Scientist: What is the target?

Colleague: It is RelE, an addiction module toxin from an unclassified Helicobacter, possibly just one domain of it. The site comprises a helix and the edge of a neighbouring beta sheet.

Scientist: Here is the target sequence: MSLNPDLVAKFFEIIELMDRINSANLGMPYTKSLNNGLFEIRLKAKSGIARSVFCYFEKNSIVILHTFVKKSQKTPIKDINICIQRKKDLLNEK

And the starting nanobody: QVQLVESGGGSVQAGGSLRLSCAASGSNSNSNKQGWYRQAPGKQRELVAAITRRSILIYADFVKGRFTISRDNAKNTVYLQMNSLKPEDTAVYYCKAKEPDSPYPEGEEVYWGQGTQVTVSS

Structure prediction before any mutation:
Amino acid sequence: MSLNPDLVAKFFEIIELMDRINSANLGMPYTKSLNNGLFEIRLKAKSGIARSVFCYFEKNSIVILHTFVKKSQKTPIKDINICIQRKKDLLNEK
Amino acid sequence: QVQLVESGGGSVQAGGSLRLSCAASGSNSNSNKQGWYRQAPGKQRELVAAITRRSILIYADFVKGRFTISRDNAKNTVYLQMNSLKPEDTAVYYCKAKEPDSPYPEGEEVYWGQGTQVTVSS
Repeated sequence: MSLNPDLVAKFFEIIELMDRINSANLGMPYTKSLNNGLFEIRLKAKSGIARSVFCYFEKNSIVILHTFVKKSQKTPIKDINICIQRKKDLLNEK
Repeated sequence: QVQLVESGGGSVQAGGSLRLSCAASGSNSNSNKQGWYRQAPGKQRELVAAITRRSILIYADFVKGRFTISRDNAKNTVYLQMNSLKPEDTAVYYCKAKEPDSPYPEGEEVYWGQGTQVTVSS
């Protein structure tokens, strides 16, 4: 990952929480639903802000699709397109 | 005392596929966090994919949707399906398991397999 260490630590803290409670539906301020079956983990630390996008996969699995640093208020189109394509590849959709 | 044995490595042409297996024995491996790492000559060992106890799947950015990690708890085996392989995927691939319950206060024990060579020719 190209994230600063404090953001990486925050990411795994959230993953551990999801794993401990057996749910990725943490809600704001930790997670937010996006369109098209995509969800984001909202990461904030002293070094900055990042987003980690996931989807549900098969019965009870969650797949982290893409993680990126947030440099503006808008999520970059490139990062959204990466998430969409990776979800399609994961689900074997055309 | 977990033992991890990787298999499924080999040589393939670019664009090809391989399926790596990591069989665990000796303890309660279905409660572990598990993952695949790789190390190319002269480079540091790096995460490829990980699966948590509750099946949260994490992939390195270089995977770009080409690899899939999965687990068969009945066989105590974790898999890495590698598709669309590139020459830059050439490395020794290692299975890692991290046992969540340890008798020591500092936490979890870490186990590594012996590694399996993956070679991708152009």

Colleague: We number each chain sequentially, without an antibody scheme. All structures and binding outcomes here are computed, not measured.

Scientist: With that design as the current lead, is serine in place of Thr52, in CDR2, favourable or unfavourable?

Colleague: Unfavourable for predicted binding. Serine keeps the hydrogen bond to target Asp19, but binder Ser55 loses its contacts with target Ser61 and Ile62, and binder Ile58 leaves target Ile15. Threonine's methyl group may help hold the loop in shape.

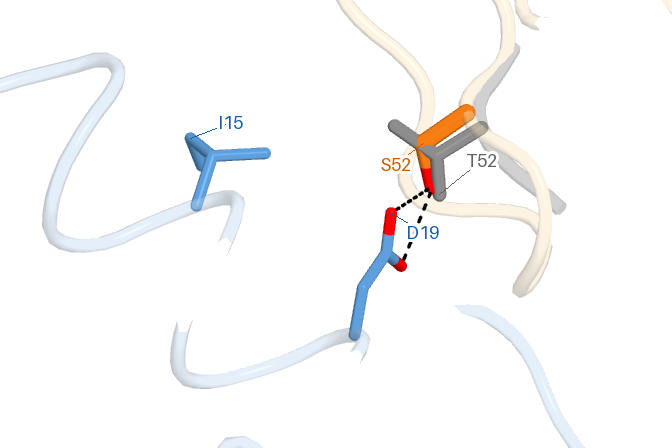
Serine in place of Thr52 near Ile15 and Asp19, with old side chains gray, new ones orange and target residues blue. These views use one predicted model apiece and draw its polar contacts as dashes; the description keeps to bonds found in a majority of the models.

Scientist: Can a variant with arginine in place of Lys33 and valine in place of Ile56 out-bind the current lead?

Colleague: No, it is predicted to fall far short, with no reliable pose. Lys33, in CDR1, forms a salt bridge with target Glu16, while Ile56, in CDR2, rests against target Ile15, Met18, Ile62 and Ile64. Arginine is bulkier and valine fills less space, so either could be responsible.

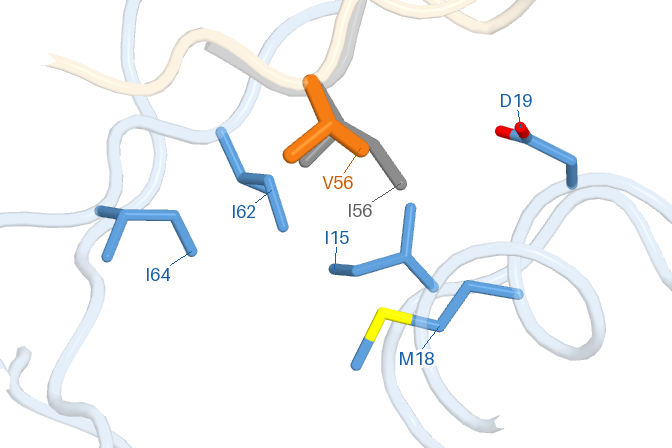
Valine in place of Ile56, with target Ile15, Met18, Ile62 and Ile64.

Scientist: Is it true that proline in place of Ile56, with phenylalanine in place of Leu57, weakens binding?

Colleague: Yes, severely, in the prediction, and no convincing complex forms. Binder Leu57 makes backbone hydrogen bonds with target Ile62 and Ile64, like an extra strand of the sheet. Proline next door could distort that strand, though phenylalanine may contribute.

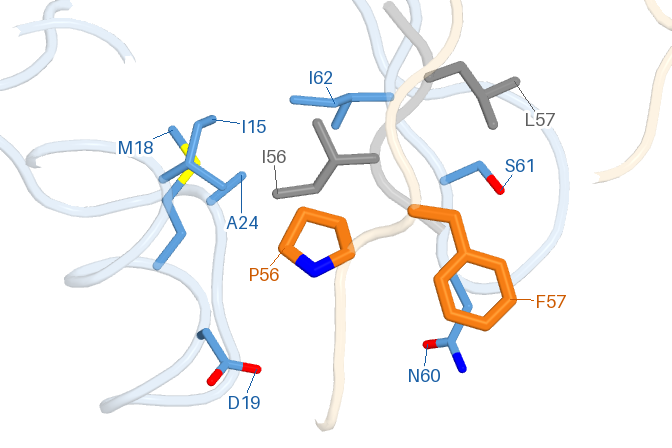
Proline in place of Ile56 and phenylalanine in place of Leu57, with target Met18, Ser61 and Ile62.

Scientist: What is the net effect of isoleucine in place of Thr52, lysine in place of Arg54, phenylalanine in place of Ile58 and lysine in place of Tyr59?

Colleague: A large predicted loss, leaving the pose uncertain. Isoleucine cannot make Thr52's hydrogen bond to target Asp19. Phenylalanine may crowd target Phe11, Ile15 and Ile64, and lysine puts a charge where Tyr59 meets target Val63. These effects cannot be separated.

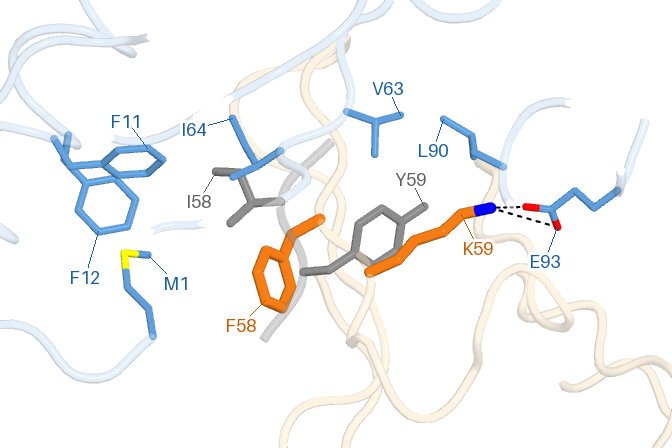
Phenylalanine in place of Ile58 and lysine in place of Tyr59, with target Phe11, Val63 and Ile64.

Scientist: How about tyrosine in place of Arg54, proline in place of Ile56, phenylalanine in place of Leu57 and arginine in place of Tyr59: favourable or unfavourable?

Colleague: Strongly unfavourable in the model, with no dependable pose. Arg54's packing against target Asp19 and Asn22 is now at stake too, but the proline and phenylalanine pair is already damaging without the other substitutions.

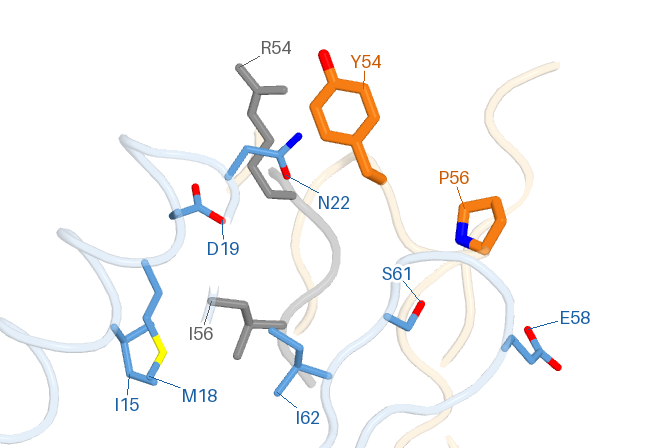
Tyrosine in place of Arg54 and proline in place of Ile56, laid onto the earlier pose near target Met18, Asp19 and Asn22.

Scientist: Can valine in place of Lys33, with lysine in place of Leu57, beat the current lead?

Colleague: Yes, by a wide predicted margin, so this becomes the current lead. Position 33 trades its salt bridge for hydrophobic contact with target Phe12. The pose shifts: Lys57 lies against target Ser61 and pairs its backbone with Asn60 and Ile62, leaving binder Tyr59 to pair with Ile62 and Ile64. The strand seems to slide into a better register, though neither substitution can take sole credit.

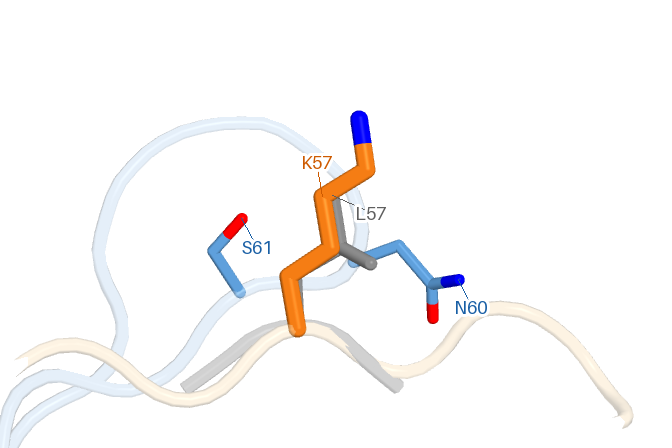
Lysine in place of Leu57 near target Asn60 and Ser61, with the old binder laid onto the new pose.

Scientist: Does methionine in place of Ile58 make it bind more poorly?

Colleague: Yes, far more poorly by prediction, and the model cannot place the binder confidently. Ile58 nestles among target Ile15, Ile62 and Ile64. Methionine is also hydrophobic, but longer and more flexible, which suggests this spot prefers a compact, beta-branched side chain.

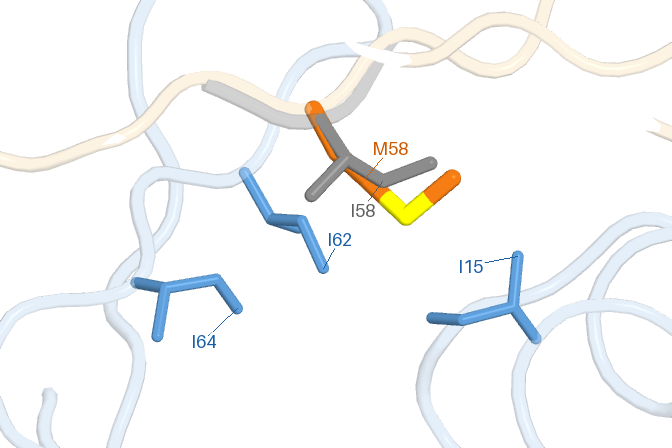
Methionine in place of Ile58, with target Ile15, Ile62 and Ile64.

Scientist: What is the net effect of leucine in place of Ile56?

Colleague: A predicted gain, and it is carried forward. In this pose isoleucine touches target Met18 and Asn22, whereas leucine keeps only Met18. Lost contact doesn't explain a gain, but branching further from the backbone may suit the loop better.

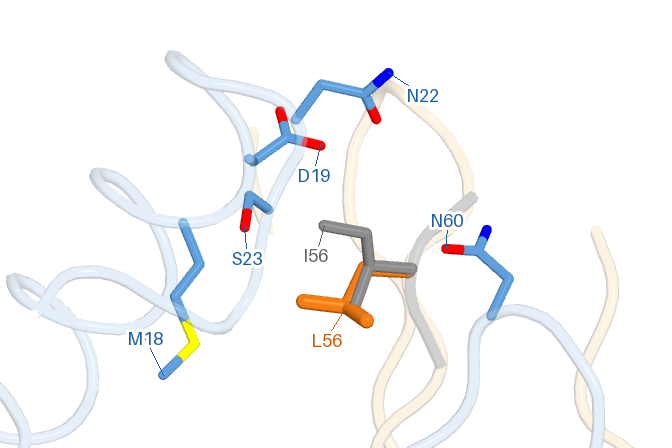
Leucine in place of Ile56, with target Met18 and Asn22.

Scientist: Is it favourable to put aspartate in place of Asn32, arginine in place of Val33, serine in place of Leu56 and serine in place of Tyr59?

Colleague: It is predicted to be very unfavourable, with no settled pose. Aspartate could repel target Glu16, which Asn32 touches, and arginine brings charge beside target Phe12. The serines also strip away bulk that meets target Met18 and Ser61.

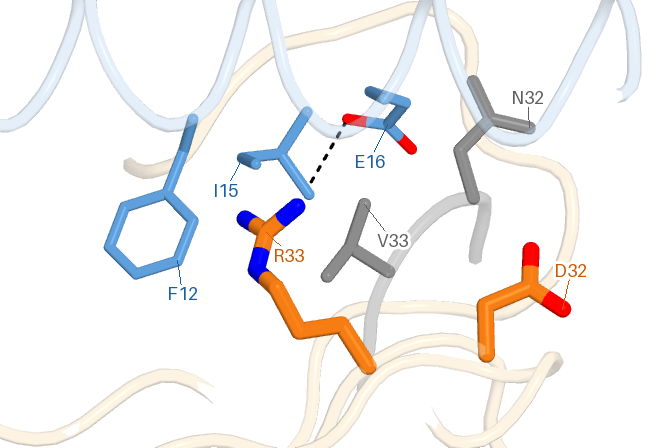
Aspartate in place of Asn32 and arginine in place of Val33, with target Phe12, Ile15 and Glu16.

Scientist: Can isoleucine in place of Thr52, with histidine in place of Tyr59, out-bind the current lead?

Colleague: No, its computed binding is far weaker and its placement unreliable. The hydroxyl that bonds to target Asp19 disappears, and a smaller ring replaces the tyrosine lying on target Ser61. Either might unsettle CDR2.

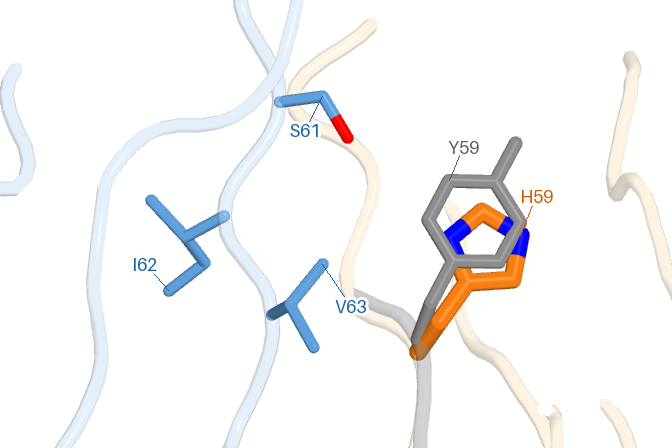
Histidine in place of Tyr59, with target Ser61, Ile62 and Val63.

Scientist: Does binding suffer with phenylalanine in place of Ser31, asparagine in place of Arg54, aspartate in place of Ser55 and aspartate in place of Glu109?

Colleague: No, it is predicted to strengthen, making this the current lead. Asn54 keeps the backbone bond to target Asp19 and adds side-chain hydrogen bonds to it, while binder Asn32 gains one to target Glu16. Asp55 preserves the backbone bond to target Asn60, and positions 31 and 109 make no lasting contact before or after. Asn54 is a plausible contributor, but no variant isolates it.

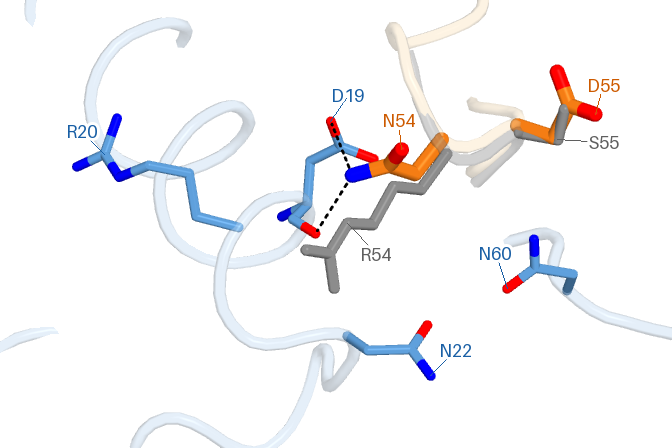
Asparagine in place of Arg54 and aspartate in place of Ser55, with target Asp19, Arg20 and Asn60.

Scientist: What is the net effect of glutamate in place of Asn32, proline in place of Arg53, valine in place of Asn54 and aspartate in place of Tyr59?

Colleague: A heavy predicted loss, without a trustworthy pose. Glutamate sets like charge near target Glu16, valine lacks the amide that bonds to target Asp19, and aspartate removes the ring from target Ser61. Arg53 only grazes Asp19, but proline could bend the loop.

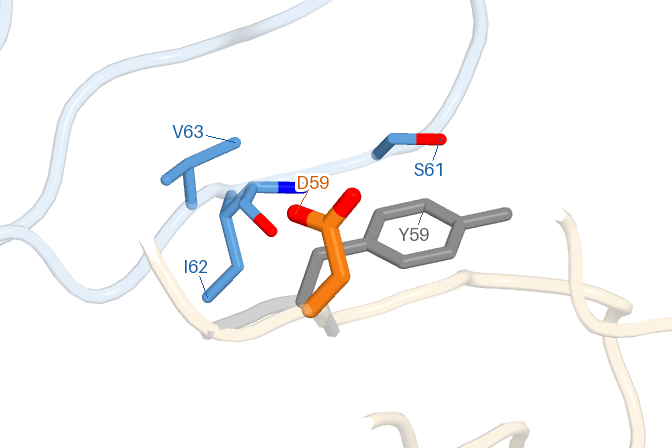
Aspartate in place of Tyr59, laid onto the earlier pose near target Ser61, Ile62 and Val63.

Scientist: Are isoleucine in place of Asn54 and leucine in place of Tyr59 favourable together?

Colleague: Highly unfavourable for modelled binding, although the complex holds. Both keep their backbone bonds, but Ile54 lacks the side-chain bonds to target Asp19, and Leu59 touches target Val63 instead of Ser61. Binder Asp61 also leaves target Leu65. New contacts elsewhere, including binder Val33 with target Ile15, apparently cannot compensate.

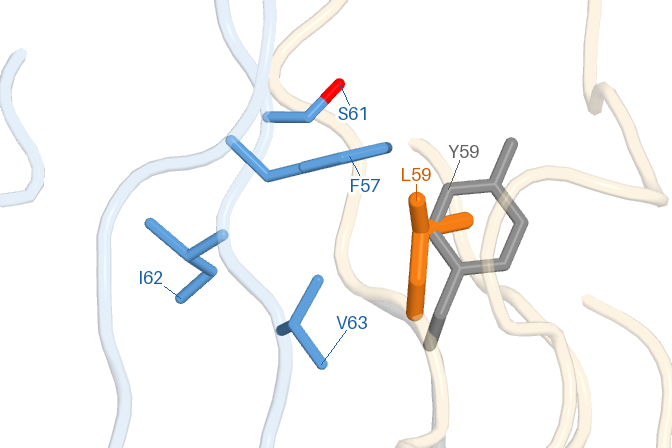
Leucine in place of Tyr59, with target Phe57, Ser61 and Val63.

Scientist: Can leucine in place of Asn32, isoleucine in place of Val33, valine in place of Ile58 and alanine in place of Glu108 outdo the current lead?

Colleague: No, the prediction is roughly a tie, so the current lead stays. Leu32 touches target Glu16 without the hydrogen bond, and binder Gln44 loses its bond to target Ser2, while Ile33 additionally reaches target Ile15. Val58 keeps all of isoleucine's partners, consistent with a preference for beta-branching. Position 108, in CDR3, has no persistent contact.

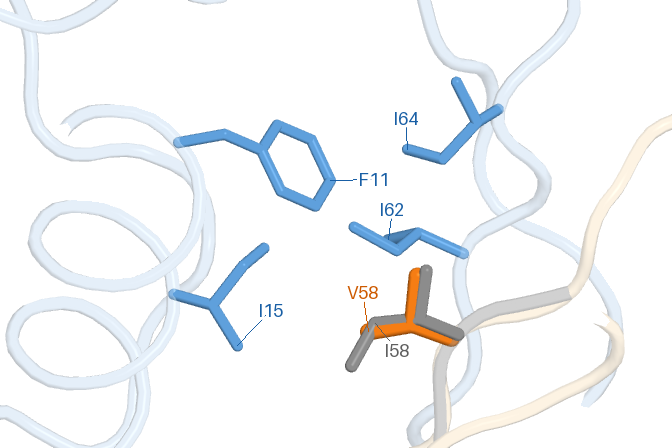
Valine in place of Ile58, with target Ile15, Ile62 and Ile64.

Scientist: Is it true that asparagine in place of Val33 binds more poorly?

Colleague: No, predicted binding is comparable, and valine stays. Asparagine still lies against target Phe12 and adds a hydrogen bond to Glu16, while binder Asn54 loses its bond to the backbone of target Asp19. The changes may cancel out.

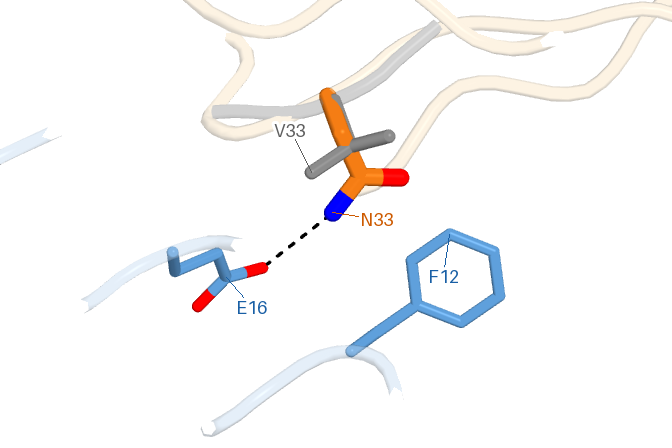
Asparagine in place of Val33, with target Phe12 and Glu16.

Scientist: What is the net effect of isoleucine in place of Leu56?

Colleague: A predicted loss, matching the earlier comparison. Isoleucine touches target Asn22 and Ser23 as well as Met18, yet leucine does better with Met18 alone. Extra contact with those polar residues seems to offer little to a hydrophobic side chain.

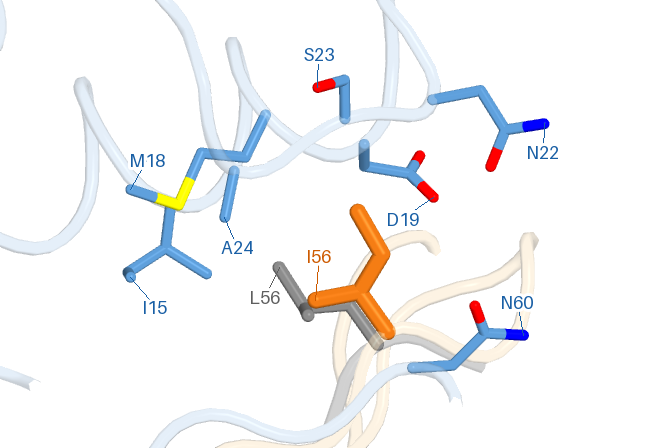
Isoleucine in place of Leu56, with target Met18, Asn22 and Ser23.

Scientist: Is it favourable to have serine in place of Thr52, aspartate in place of Asn54, isoleucine in place of Leu56 and serine in place of Tyr59?

Colleague: Very unfavourable by prediction, with no credible pose. Ser52 and Ile56 each lower predicted binding separately. Asp54 could also repel target Asp19, and Ser59 gives up the ring against target Ser61.

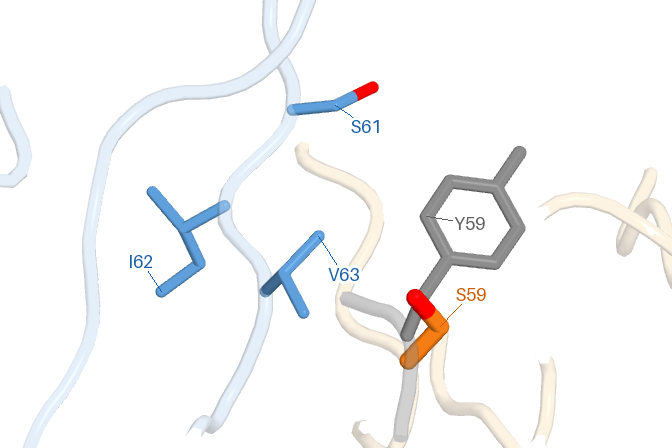
Serine in place of Tyr59, with target Ser61, Ile62 and Val63.

Scientist: Which design is best overall?

Colleague: The one carrying Phe31, Val33, Asn54, Asp55, Leu56, Lys57 and Asp109. It has a confidently modelled interface and is predicted to bind far better than the start: QVQLVESGGGSVQAGGSLRLSCAASGSNSNFNVQGWYRQAPGKQRELVAAITRNDLKIYADFVKGRFTISRDNAKNTVYLQMNSLKPEDTAVYYCKAKEPDSPYPEGEDVYWGQGTQVTVSS

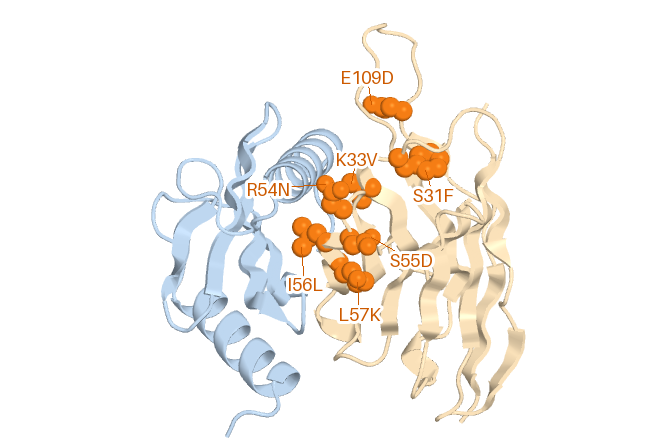
The final complex, with the target pale blue, the binder pale orange and side chains differing from the start as orange spheres.

Scientist: So what does this target want from a binder?

Colleague: The predictions favour a strand that extends the target's sheet, with binder Lys57, Tyr59 and framework Asp61 pairing along target Asn60, Ile62 and Ile64. Position 58 needs a beta-branched hydrophobic side chain, and position 56 prefers leucine against target Met18.

Along the helix, they favour binder Thr52 and Asn54 hydrogen bonding to target Asp19, and a modest, uncharged residue at 33 against target Phe12. Binder Asn32 bonds to target Glu16 but appears replaceable. Salt bridges join binder Lys98 to Glu16 and binder Asp61 to target Arg86.

Avoid methionine at 58, serine at 52 and isoleucine at 56. Be wary of proline in CDR2, acidic residues facing the target's Glu16 or Asp19, and any replacement of Tyr59. Those all accompany large predicted losses, though only ever in combination with other substitutions.